# Computed interface changes in a minibinder against a DUF2501 domain-containing protein

The target was a DUF2501 domain-containing protein from *Sphingobium*, and the binder was a 75-residue minibinder.

Target sequence: MFRPILATSLILLAAGAGTAQLPSIVGMGADNAAGVLGYCVKNRLVDATSANAVLDKLNKKPGVKGSGAFKSGETGIIHAGKKDISLDSLKGDAKGKMCSMVLKQSASLL

Starting binder sequence: QFLFFFSSPQELFEFLAELIELMLRKNGLKRLSEDDEADVRKLMSVLFDGNEELYREFARYFLERNGGRYPEIFQ

Computed backbone of the complex, before any changes:
């Protein structure tokens, strides 16, 4: 199952960045992040004061409000690359933890 | 190309491990509840996206972090 990597073990490795690459983890753009933060505030899954401060700034970026990714974010869909995460499909602590992570990473998009 | 929640595999591993450990503490450190187990499996499916090597690295990381406990999460 890992025959190709023998070459290198690690060190490796073929990919382009030397160490393990995060192959399918892609972040969200400012538009999806803004929509998702709106979902999280509406569902009381993050502190509204902190989230709204970030949201107000994201919504001023061109192309954010009104995009398809913004609208899907408002319904709880996180665009994580080739696959999406539906916050509505999460039943317990994972939903709130994902909202907290989106808030944290959204602040870095400012 | 790295458009991320996570800037490295280590950040991803720490996020998932801390989430699972929180769930375990809420359930008395016995096992994940059915709902929490389903949530964890959904997240792992998306975040690892079929990367079996990265998934096995996370399983090893988690088990070492927890003294070999909870191997059933990775079955």
């Amino acid at each position: 199952m890992f025959r190709p990597i023998l070459a290198t073990s690690l060190i490796l490795l073929a990919a382009g960045a030397g160490t393990a690459q995060l192959p399918s983890i892609v972040g969200m753009g400012a538009d999806n992040a803004a929509g998702v933060l709106g979902y999280c505030v509406k569902n009381r899954l993050v502190d509204a004061t902190s989230a709204n401060a970030v949201l107000d700034k994201l919504n001023k970026k061109p192309g954010v409000k009104g995009s398809g990714a913004f609208k899907s974010g408002e319904t709880g869909i996180i665009h994580a690359g080739k696959k999406d995460i539906s916050l509505d499909s999460l039943k317990g602590d994972a939903k709130g933890k994902m909202c907290s992570m989106v808030l944290k990473q959204s602040a870095s998009l400012l | 190309q790295f458009l991320f929640f996570f800037s490295s595999p280590q950040e991803l591993f720490e996020f998932l491990a801390e989430l699972i450990e929180l769930m375990l503490r809420k359930n008395g450190l016995k096992r994940l509840s059915e709902d929490d187990e389903a949530d964890v499996r959904k997240l792992m499916s998306v975040l690892f996206d079929g990367n079996e090597e990265l998934y096995r690295e996370f399983a090893r990381y988690f088990l070492e972090r927890n003294g070999g406990r909870y191997p059933e999460i990775f079955q």

No measured affinities support the outcomes reported here; structures and binding outcomes alike were computed.

## Helix 1 against the target's Asp93–Met101 helix

Trial 1 combined p.Phe15Tyr + p.Glu52Arg in the starting design. Binder Phe15, in helix 1, packed against target Lys97, Met98 and Met101; binder Glu52, in helix 3, had no lasting target contact. Here is the predicted call for p.Phe15Tyr + p.Glu52Arg: binding was down, and the starting design was kept. Tyr15 held only target Met101, Arg52 still touched nothing, and the binder's predicted placement moved. The tyrosine hydroxyl probably suited the methionine-rich surface less well than a plain ring.

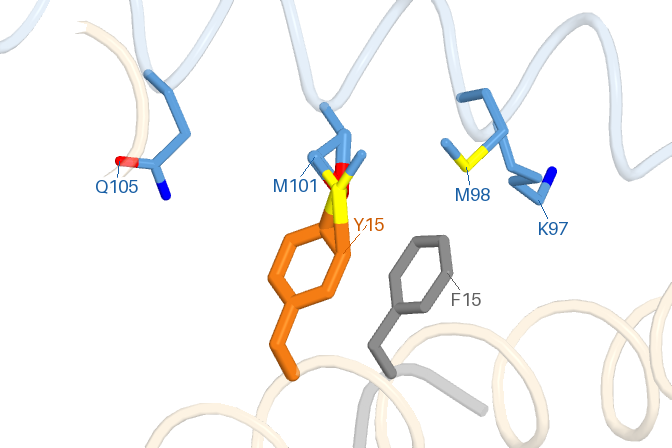
Close-up of p.Phe15Tyr, with the old side chain gray, the new one orange, and target residues Lys97, Met98, Met101 and Gln105 blue. Throughout, dashed lines are the polar contacts of just the one model drawn; only those that persist from model to model count as bonds in the text.

Trial 2 combined p.Leu19Tyr + p.Met23Tyr, both in helix 1. Binder Leu19 packed against target Asp93, Ala94 and Lys97, and binder Met23 against target Ala94. For the binder carrying both replacements, association with the target was predicted to be strongly disfavored relative to the best design so far, which stayed unchanged. The model found no reliable placement, so no new contacts can be described. Two larger, more polar side chains may have been difficult to fit against this surface.

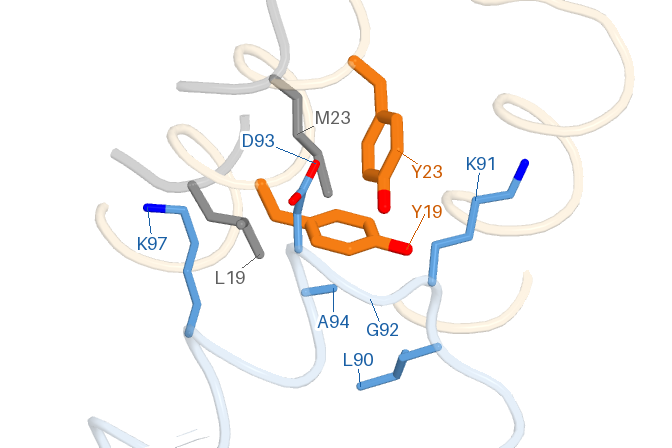
Close-up of p.Leu19Tyr and p.Met23Tyr, with target residues Leu90, Lys91, Gly92, Asp93, Ala94 and Lys97.

## Helix 2 against the target's strands, and the charges near Asp93

Trial 3 combined p.Leu22Lys + p.Val46Phe. Binder Leu22, in helix 1, lay against target Asp93; binder Val46, in helix 2, packed against target Lys83 and Ile85. Predicted binding verdict, p.Leu22Lys + p.Val46Phe in the binder: greatly improved. This became the best design so far. Lys22 formed a salt bridge with target Asp93, while Phe46 reached target Ala80, Lys83, Asp84 and Ile85. The placement shifted, and binder Gln1 and Leu3 gained backbone-to-backbone hydrogen bonds with target Ala30 and Met28. Opposite charge at 22 and a larger hydrophobic surface at 46 plausibly helped, but their shares could not be separated.

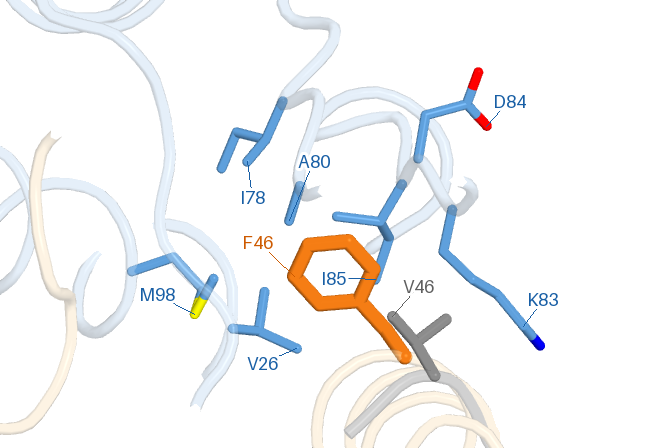
Close-up of p.Val46Phe, with target residues Val26, Ile78, Ala80, Lys83, Asp84, Ile85 and Met98.

Trial 4 combined p.Lys26Arg + p.Phe46Val. Binder Lys26, in helix 1, formed a salt bridge with target Asp93, and binder Phe46 packed against target Ala80, Lys83, Asp84 and Ile85. The entry for p.Lys26Arg + p.Phe46Val listed its predicted effect on binding as unfavorable, so the trial 3 design was retained. Arg26 preserved the salt bridge, whereas Val46 kept only target Lys83 and Ile85. The smaller side chain's reduced hydrophobic coverage is a reasonable explanation.

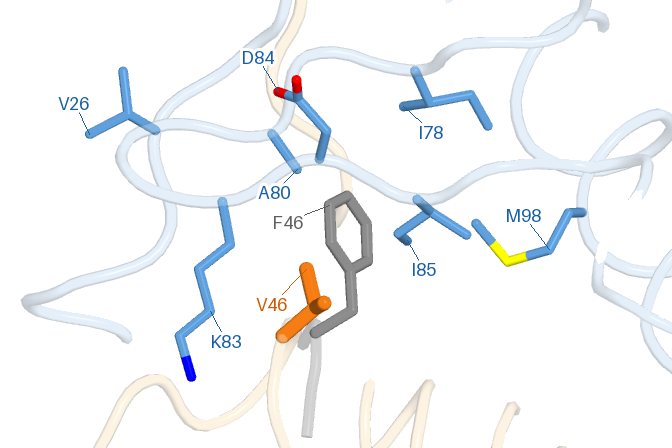
Close-up of p.Phe46Val, with target residues Val26, Ile78, Ala80, Lys83, Asp84, Ile85 and Met98.

Trial 5 combined p.Gln1Asp + p.Phe46Val. Binder Gln1, in the N-terminal loop, shared a backbone-to-backbone hydrogen bond with target Ala30; binder Phe46 had the same four partners as before. Together, p.Gln1Asp + p.Phe46Val appeared detrimental to predicted binding, and the best design so far did not change. Asp1 only grazed target Met28, Gly29 and Ala30, and Val46 again lost target Ala80 and Asp84. Binder Asp39 also lost its hydrogen bond to the backbone of target Gly92. Lower hydrophobic coverage at 46 may have contributed, although the loop changed too.

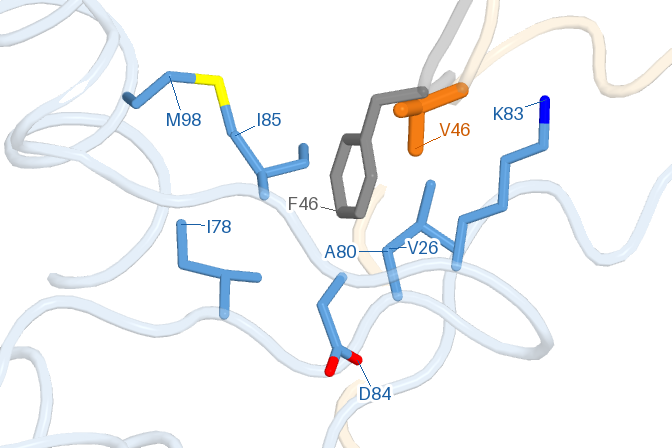
Close-up of p.Phe46Val in the design also carrying p.Gln1Asp, with target residues Val26, Ile78, Ala80, Lys83, Asp84, Ile85 and Met98.

Trial 6 combined p.Glu18Asp + p.Lys26Arg, both in helix 1. Binder Glu18 formed a salt bridge with target Lys97, and binder Lys26 formed one with target Asp93. Here is the predicted call for p.Glu18Asp + p.Lys26Arg: binding was flat, and neither replacement was carried forward. The shorter Asp18 merely brushed target Lys97, while Arg26 kept its salt bridge. Retaining positive charge at 26 probably made that exchange mild. The result also hints, without proving it, that p.Phe46Val mattered more than p.Lys26Arg in trial 4.

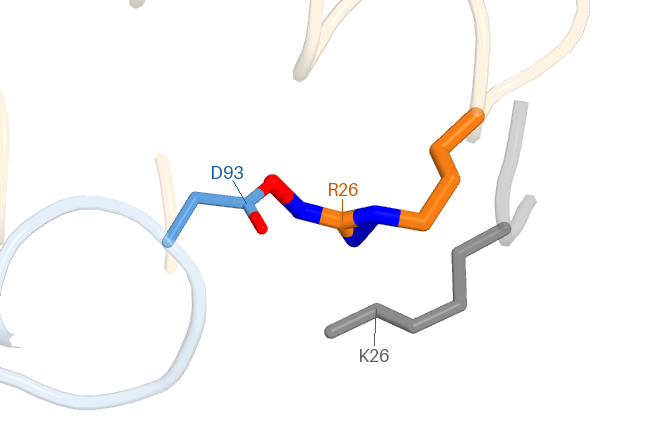
Close-up of p.Lys26Arg, with target residue Asp93.

Trial 7 combined p.Leu19Tyr + p.Phe46Ile. Binder Leu19 packed against target Asp93, Ala94 and Lys97, and binder Phe46 against target Ala80, Lys83, Asp84 and Ile85. For the binder carrying both replacements, association with the target was predicted to be strongly disfavored relative to the best design so far, which remained in place. No dependable complex emerged, leaving no new contacts to compare. The larger, more polar Tyr19 may again have fitted poorly, but the loss of the ring at 46 could also have contributed.

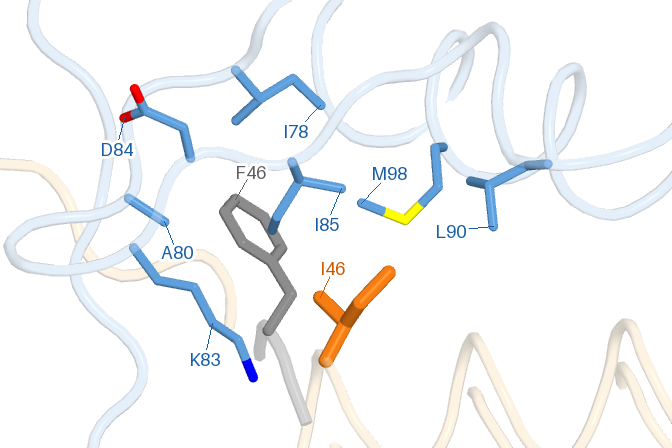
Close-up of p.Phe46Ile, with target residues Ile78, Ala80, Lys83, Asp84, Ile85, Leu90 and Met98.

## The N-terminal loop and its neighbours

Trial 8 combined p.Leu3Val + p.Leu54Ala. Binder Leu3, in the N-terminal loop, shared a backbone-to-backbone hydrogen bond with target Met28 and packed against target Met28, Ala33, Gln105, Ser106 and Leu109. Binder Leu54, in helix 3, packed against target Pro23. Predicted binding verdict, p.Leu3Val + p.Leu54Ala in the binder: much worsened, with no change to the best design so far. The model could not place this variant with confidence. Both replacements removed hydrophobic bulk, a possible cause, but their effects remain joined.

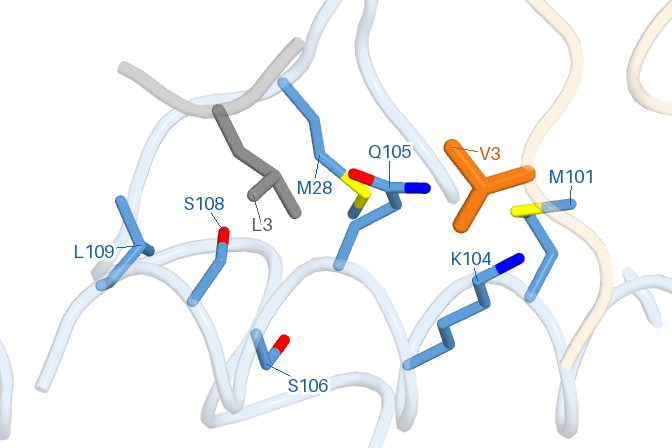
Close-up of p.Leu3Val, laid onto the earlier design's pose, with target residues Met28, Met101, Lys104, Gln105, Ser106, Ser108 and Leu109.

Trial 9 combined p.Leu3Ile + p.Phe15Tyr. Binder Leu3 had the loop contacts just described, and binder Phe15 packed against target Lys97, Met98 and Met101. The entry for p.Leu3Ile + p.Phe15Tyr listed its predicted effect on binding as unfavorable, and the trial 3 design was still the one carried forward. Ile3 kept its backbone hydrogen bond but lost its packing on target Met28 and Ala33. The Tyr15 side chain hydrogen-bonded to the backbone of target Lys97, yet contact with target Met98 disappeared. The added polar interaction apparently did not make up for weaker hydrophobic packing.

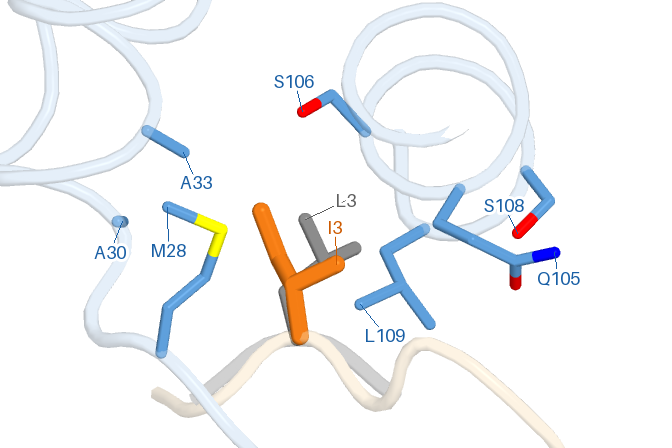
Close-up of p.Leu3Ile, with target residues Met28, Ala30, Ala33, Gln105, Ser106, Ser108 and Leu109.

Trial 10 combined p.Phe2Ser + p.Leu43Phe. Binder Phe2, in the loop, packed against target Gly29; binder Leu43, in helix 2, packed against target Met98. Together, p.Phe2Ser + p.Leu43Phe appeared highly detrimental to predicted binding, and the best design so far stood. Ser2 made no lasting contact, whereas Phe43 reached both target Ala94 and Met98. Binder Gln1 lost its hydrogen bond with target Ala30, and binder Phe15 lost target Met98. Replacing a hydrophobic ring with small, polar serine may have weakened the loop's hold.

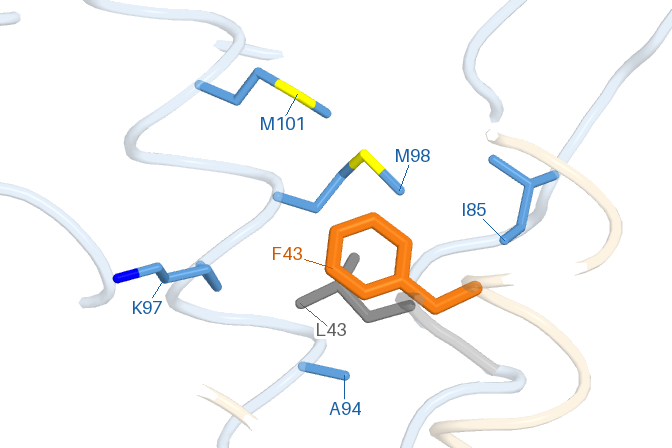
Close-up of p.Leu43Phe, with target residues Ile85, Ala94, Lys97, Met98 and Met101.

## The middle of helix 2 and the residues across from it

Trial 11 combined p.Phe13Tyr + p.Leu47Phe, in helices 1 and 2. Neither original binder residue had a steady target contact. Here is the predicted call for p.Phe13Tyr + p.Leu47Phe: binding was clearly up, and this became the best design so far. Phe47 packed against target Ile25 and Met98, while Tyr13 still touched no target residue. Elsewhere, binder Asp35 gained a salt bridge with target Lys91, binder Met23 met target Ala94, and binder Leu43 met target Leu90. The new hydrophobic contacts at 47 offer a likely reason, although p.Phe13Tyr was not tested separately.

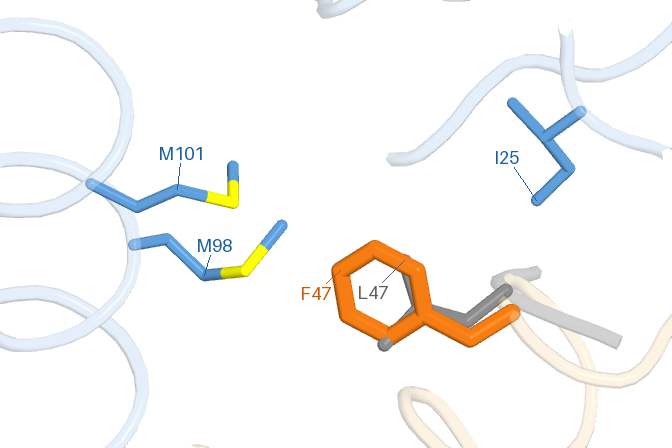
Close-up of p.Leu47Phe, with target residues Ile25, Met98 and Met101.

Trial 12 combined p.Gln1Asp + p.Leu43Phe. Binder Gln1 shared a backbone-to-backbone hydrogen bond with target Ala30, and binder Leu43 packed against target Leu90 and Met98. For the binder carrying both replacements, association with the target was predicted to be disfavored relative to the best design so far, so the trial 11 design was kept. Asp1 retained that hydrogen bond and added a salt bridge with target Lys61; Phe43 touched target Ile85, Leu90, Ala94 and Met98. These local gains do not explain the decline. Lost packing elsewhere, including binder Phe5 on target Ile25 and binder Phe15 on target Met98, may have outweighed them.

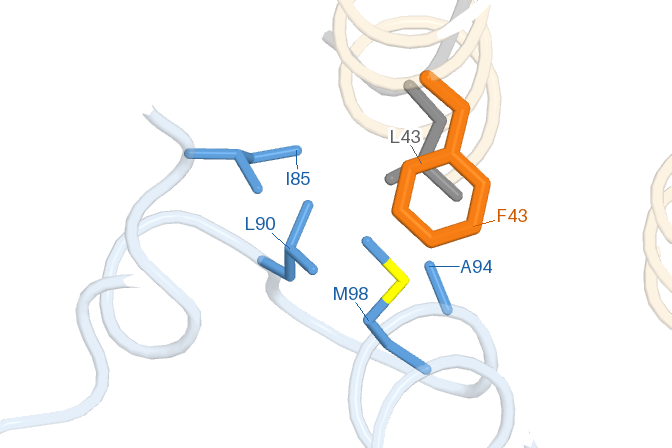
Close-up of p.Leu43Phe, with target residues Ile85, Leu90, Ala94 and Met98.

Trial 13 combined p.Pro9Met + p.Phe48Arg. Binder Pro9, in helix 1, only skimmed target Gln21, and binder Phe48, in helix 2, had no steady target contact. Predicted binding verdict, p.Pro9Met + p.Phe48Arg in the binder: much worsened, leaving the best design so far unchanged. The model gave no trustworthy placement. The original contacts were too sparse to explain so large a drop. Exchanging a hydrophobic ring for a charged side chain was a drastic change, but its role was not isolated.

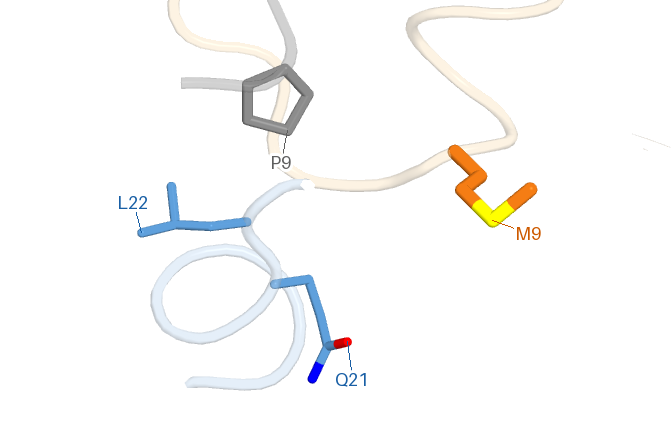
Close-up of p.Pro9Met, laid onto the earlier design's pose, with target residues Gln21 and Leu22.

Trial 14 combined p.Leu12Glu + p.Phe47Tyr. Binder Leu12, in helix 1, brushed target Pro23, and binder Phe47 packed against target Ile25 and Met98. The entry for p.Leu12Glu + p.Phe47Tyr listed its predicted effect on binding as strongly unfavorable; the trial 11 design was retained. Glu12 only grazed target Ser24, and Tyr47 had just slight contact with target Pro23, Lys83 and Met98. Binder Phe5 also lost target Ile25 and Ala80. Adding a polar hydroxyl at 47 probably suited the hydrophobic partners poorly, though the new charge at 12 may have contributed.

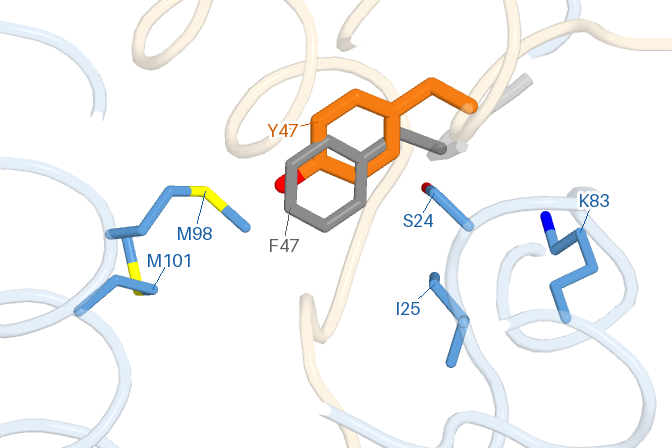
Close-up of p.Phe47Tyr, with target residues Ser24, Ile25, Lys83, Met98 and Met101.

Trial 15 combined p.Phe15Leu + p.Leu43Pro. Binder Phe15 packed against target Lys97, Met98 and Met101, and binder Leu43 against target Leu90 and Met98. Together, p.Phe15Leu + p.Leu43Pro appeared highly detrimental to predicted binding, and neither was carried forward. Leu15 kept target Lys97 and Met101, while Pro43 touched target Ile85 and Leu90; both positions lost target Met98. New contacts elsewhere, including a salt bridge between binder Glu11 and target Lys104, did not offset the decline. Proline generally fits poorly within a helix, which may have contributed.

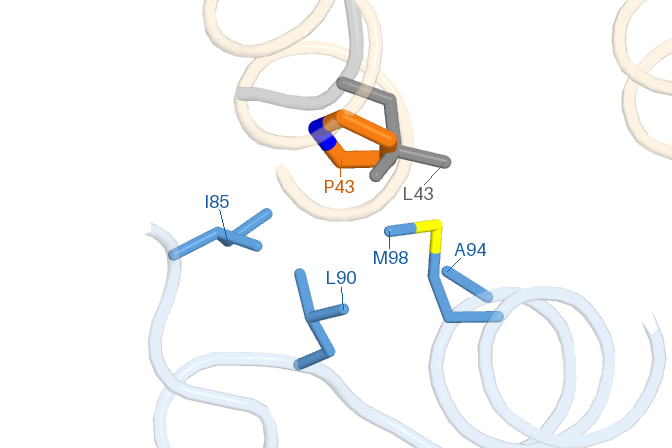
Close-up of p.Leu43Pro, with target residues Ile85, Leu90, Ala94 and Met98.

## The loop phenylalanines and both helices

Trial 16 combined p.Phe6Tyr + p.Leu19Phe. Binder Phe6, in the loop, packed against target Met101, and binder Leu19 against target Asp93, Ala94 and Lys97. Here is the predicted call for p.Phe6Tyr + p.Leu19Phe: binding was sharply down, and the best design so far was kept. Tyr6 met target Ile25 instead of Met101, while Phe19 held all three original partners. Binder Phe5 lost target Ile25 and Ala80, and binder Phe15 lost target Met98. Contacts at 19 do not explain the result; disturbed hydrophobic packing elsewhere may.

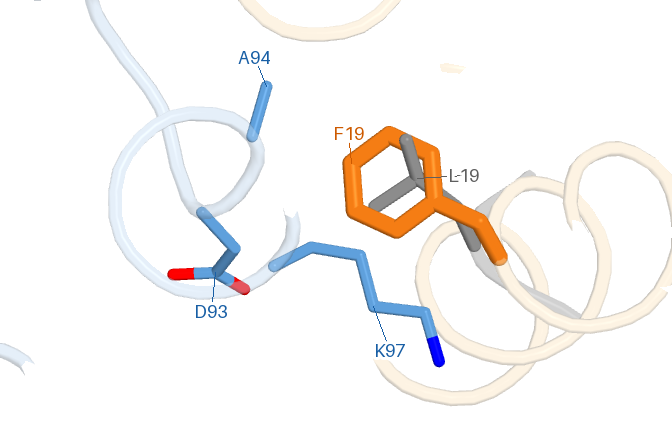
Close-up of p.Leu19Phe, with target residues Asp93, Ala94 and Lys97.

Trial 17 combined p.Asp39Met + p.Phe46Leu, both in helix 2. The binder Asp39 side chain hydrogen-bonded to the backbone of target Lys91 and Gly92 and packed against target Leu90 and Ala94. Binder Phe46 packed against target Ile25, Ala80, Lys83, Asp84 and Ile85. For the binder carrying both replacements, association with the target was predicted to be strongly disfavored relative to the best design so far, which did not change. Met39 packed against target Leu90, Lys91 and Ala94 without the hydrogen bonds, and Leu46 kept only target Ile85. The placement also moved. Loss of polar pairing at 39 and ring contacts at 46 could both have contributed.

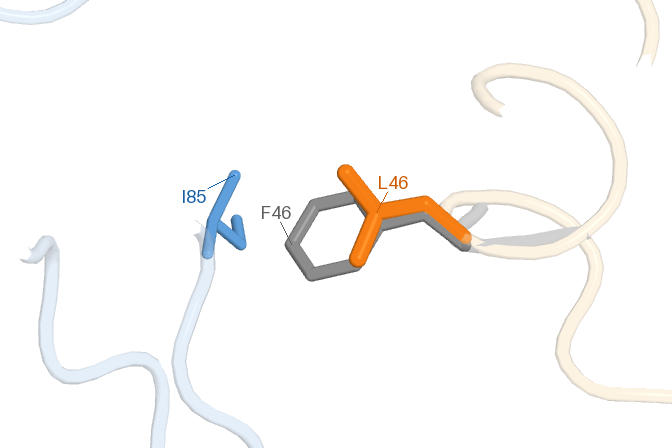
Close-up of p.Phe46Leu, with the old binder laid onto the new pose and target residue Ile85.

Trial 18 combined p.Phe4Met + p.Phe15Asp. Binder Phe4, in the loop, lightly touched target Gly27 and Gln105, while binder Phe15 packed against target Lys97, Met98 and Met101. Predicted binding verdict, p.Phe4Met + p.Phe15Asp in the binder: worsened, so the trial 11 design stayed in place. Met4 gained a backbone-to-backbone hydrogen bond with target Met28 and packed against target Met28, Gln105, Ser106 and Leu109. Asp15 formed salt bridges with target Lys97 and Lys104 but lost target Met98. The placement shifted, and binder Leu3 lost its own hydrogen bond and packing with target Met28. The new charge pairs apparently did not compensate for the disrupted packing.

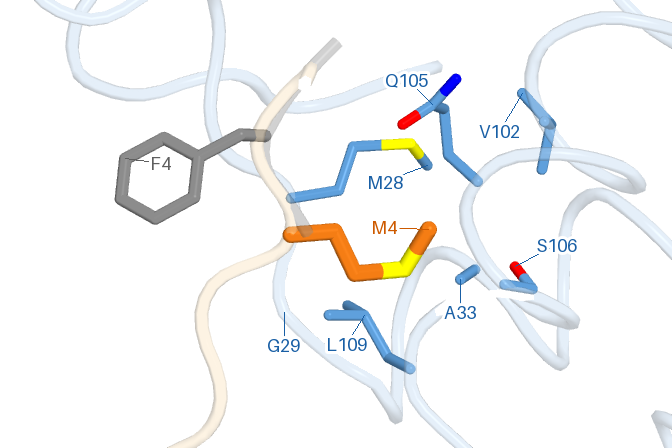
Close-up of p.Phe4Met, with target residues Met28, Gly29, Ala33, Val102, Gln105, Ser106 and Leu109.

Trial 19 combined p.Phe5Trp + p.Asp49Gln, both in loops. Binder Phe5 packed against target Ile25, Gly27, Met28, Ile78, Ala80 and Met101, and its backbone hydrogen-bonded to target Gln105. Binder Asp49 formed a salt bridge with target Lys83 and a hydrogen bond with target Ser24. The entry for p.Phe5Trp + p.Asp49Gln listed its predicted effect on binding as unfavorable, and the best design so far was unchanged. Trp5 packed only against target Met101. Gln49 hydrogen-bonded to the backbone of target Lys82 and Lys83 but lost the salt bridge. The placement moved as well; the larger Trp5 may not have fitted where Phe5 did.

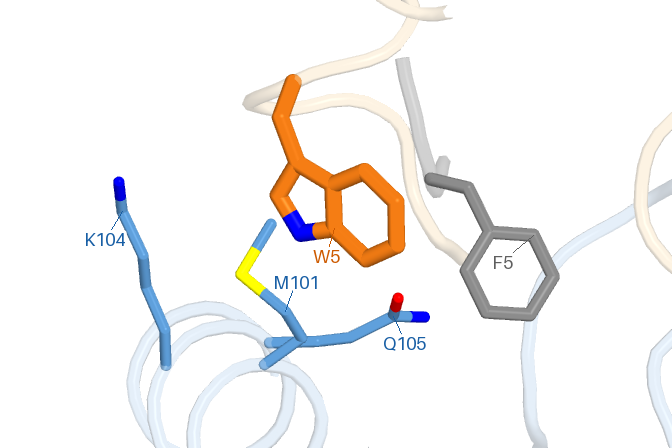
Close-up of p.Phe5Trp, with the old binder laid onto the new pose and target residues Met101, Lys104 and Gln105.

The overall best was the trial 11 design, carrying p.Phe13Tyr + p.Leu22Lys + p.Val46Phe + p.Leu47Phe. It was predicted to bind far better than the starting design.

Final binder sequence: QFLFFFSSPQELYEFLAELIEKMLRKNGLKRLSEDDEADVRKLMSFFFDGNEELYREFARYFLERNGGRYPEIFQ

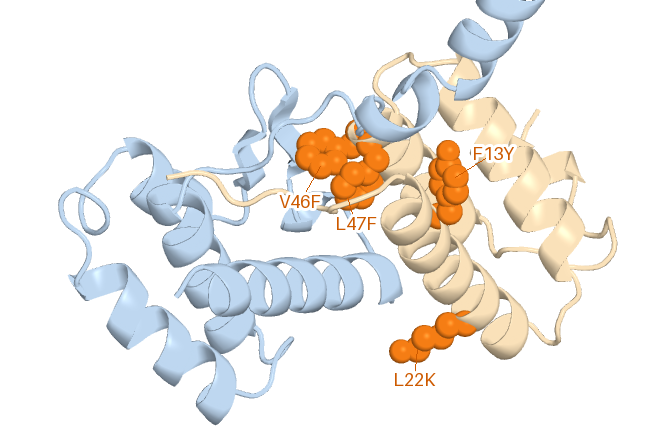
The whole final complex, with the target pale blue, the binder pale orange, and side chains that differ from the start shown as orange spheres.

## What this target wants from a binder

The predictions favor a hydrophobic core flanked by well-placed charges. In helix 2, Phe46 covers target Ile25, Ala80, Lys83, Asp84 and Ile85, and Phe47 covers target Ile25 and Met98. Valine, isoleucine and leucine at 46, and tyrosine at 47, all accompanied predicted losses, although always beside another replacement. Leucine is the favored choice at 43: phenylalanine added contacts without a predicted gain, and proline accompanied a large loss.

In helix 1, phenylalanine is favored at 15. Tyrosine, leucine and aspartate there all lost target Met98, even when polar contacts were gained. Leucine is favored at 19, where tyrosine and phenylalanine fared badly in combination. In the N-terminal loop, Leu3 and Phe5 combine hydrophobic packing with backbone hydrogen bonds; the alternatives tried there also accompanied losses.

Around target Asp93, positive charge is favored at 22 and 26, with lysine or arginine apparently tolerated at 26. Acidic Asp39 can bond to the target backbone at Lys91 and Gly92, while Asp49 can pair with target Lys83. Position 18 seems more forgiving, since aspartate was part of a neutral pair.

The predictions therefore advise against trimming the hydrophobic residues, adding polar groups to the rings at 15 or 47, or assuming that more contacts mean better binding. Because every trial joined two replacements, these are preferences rather than proven single-residue effects.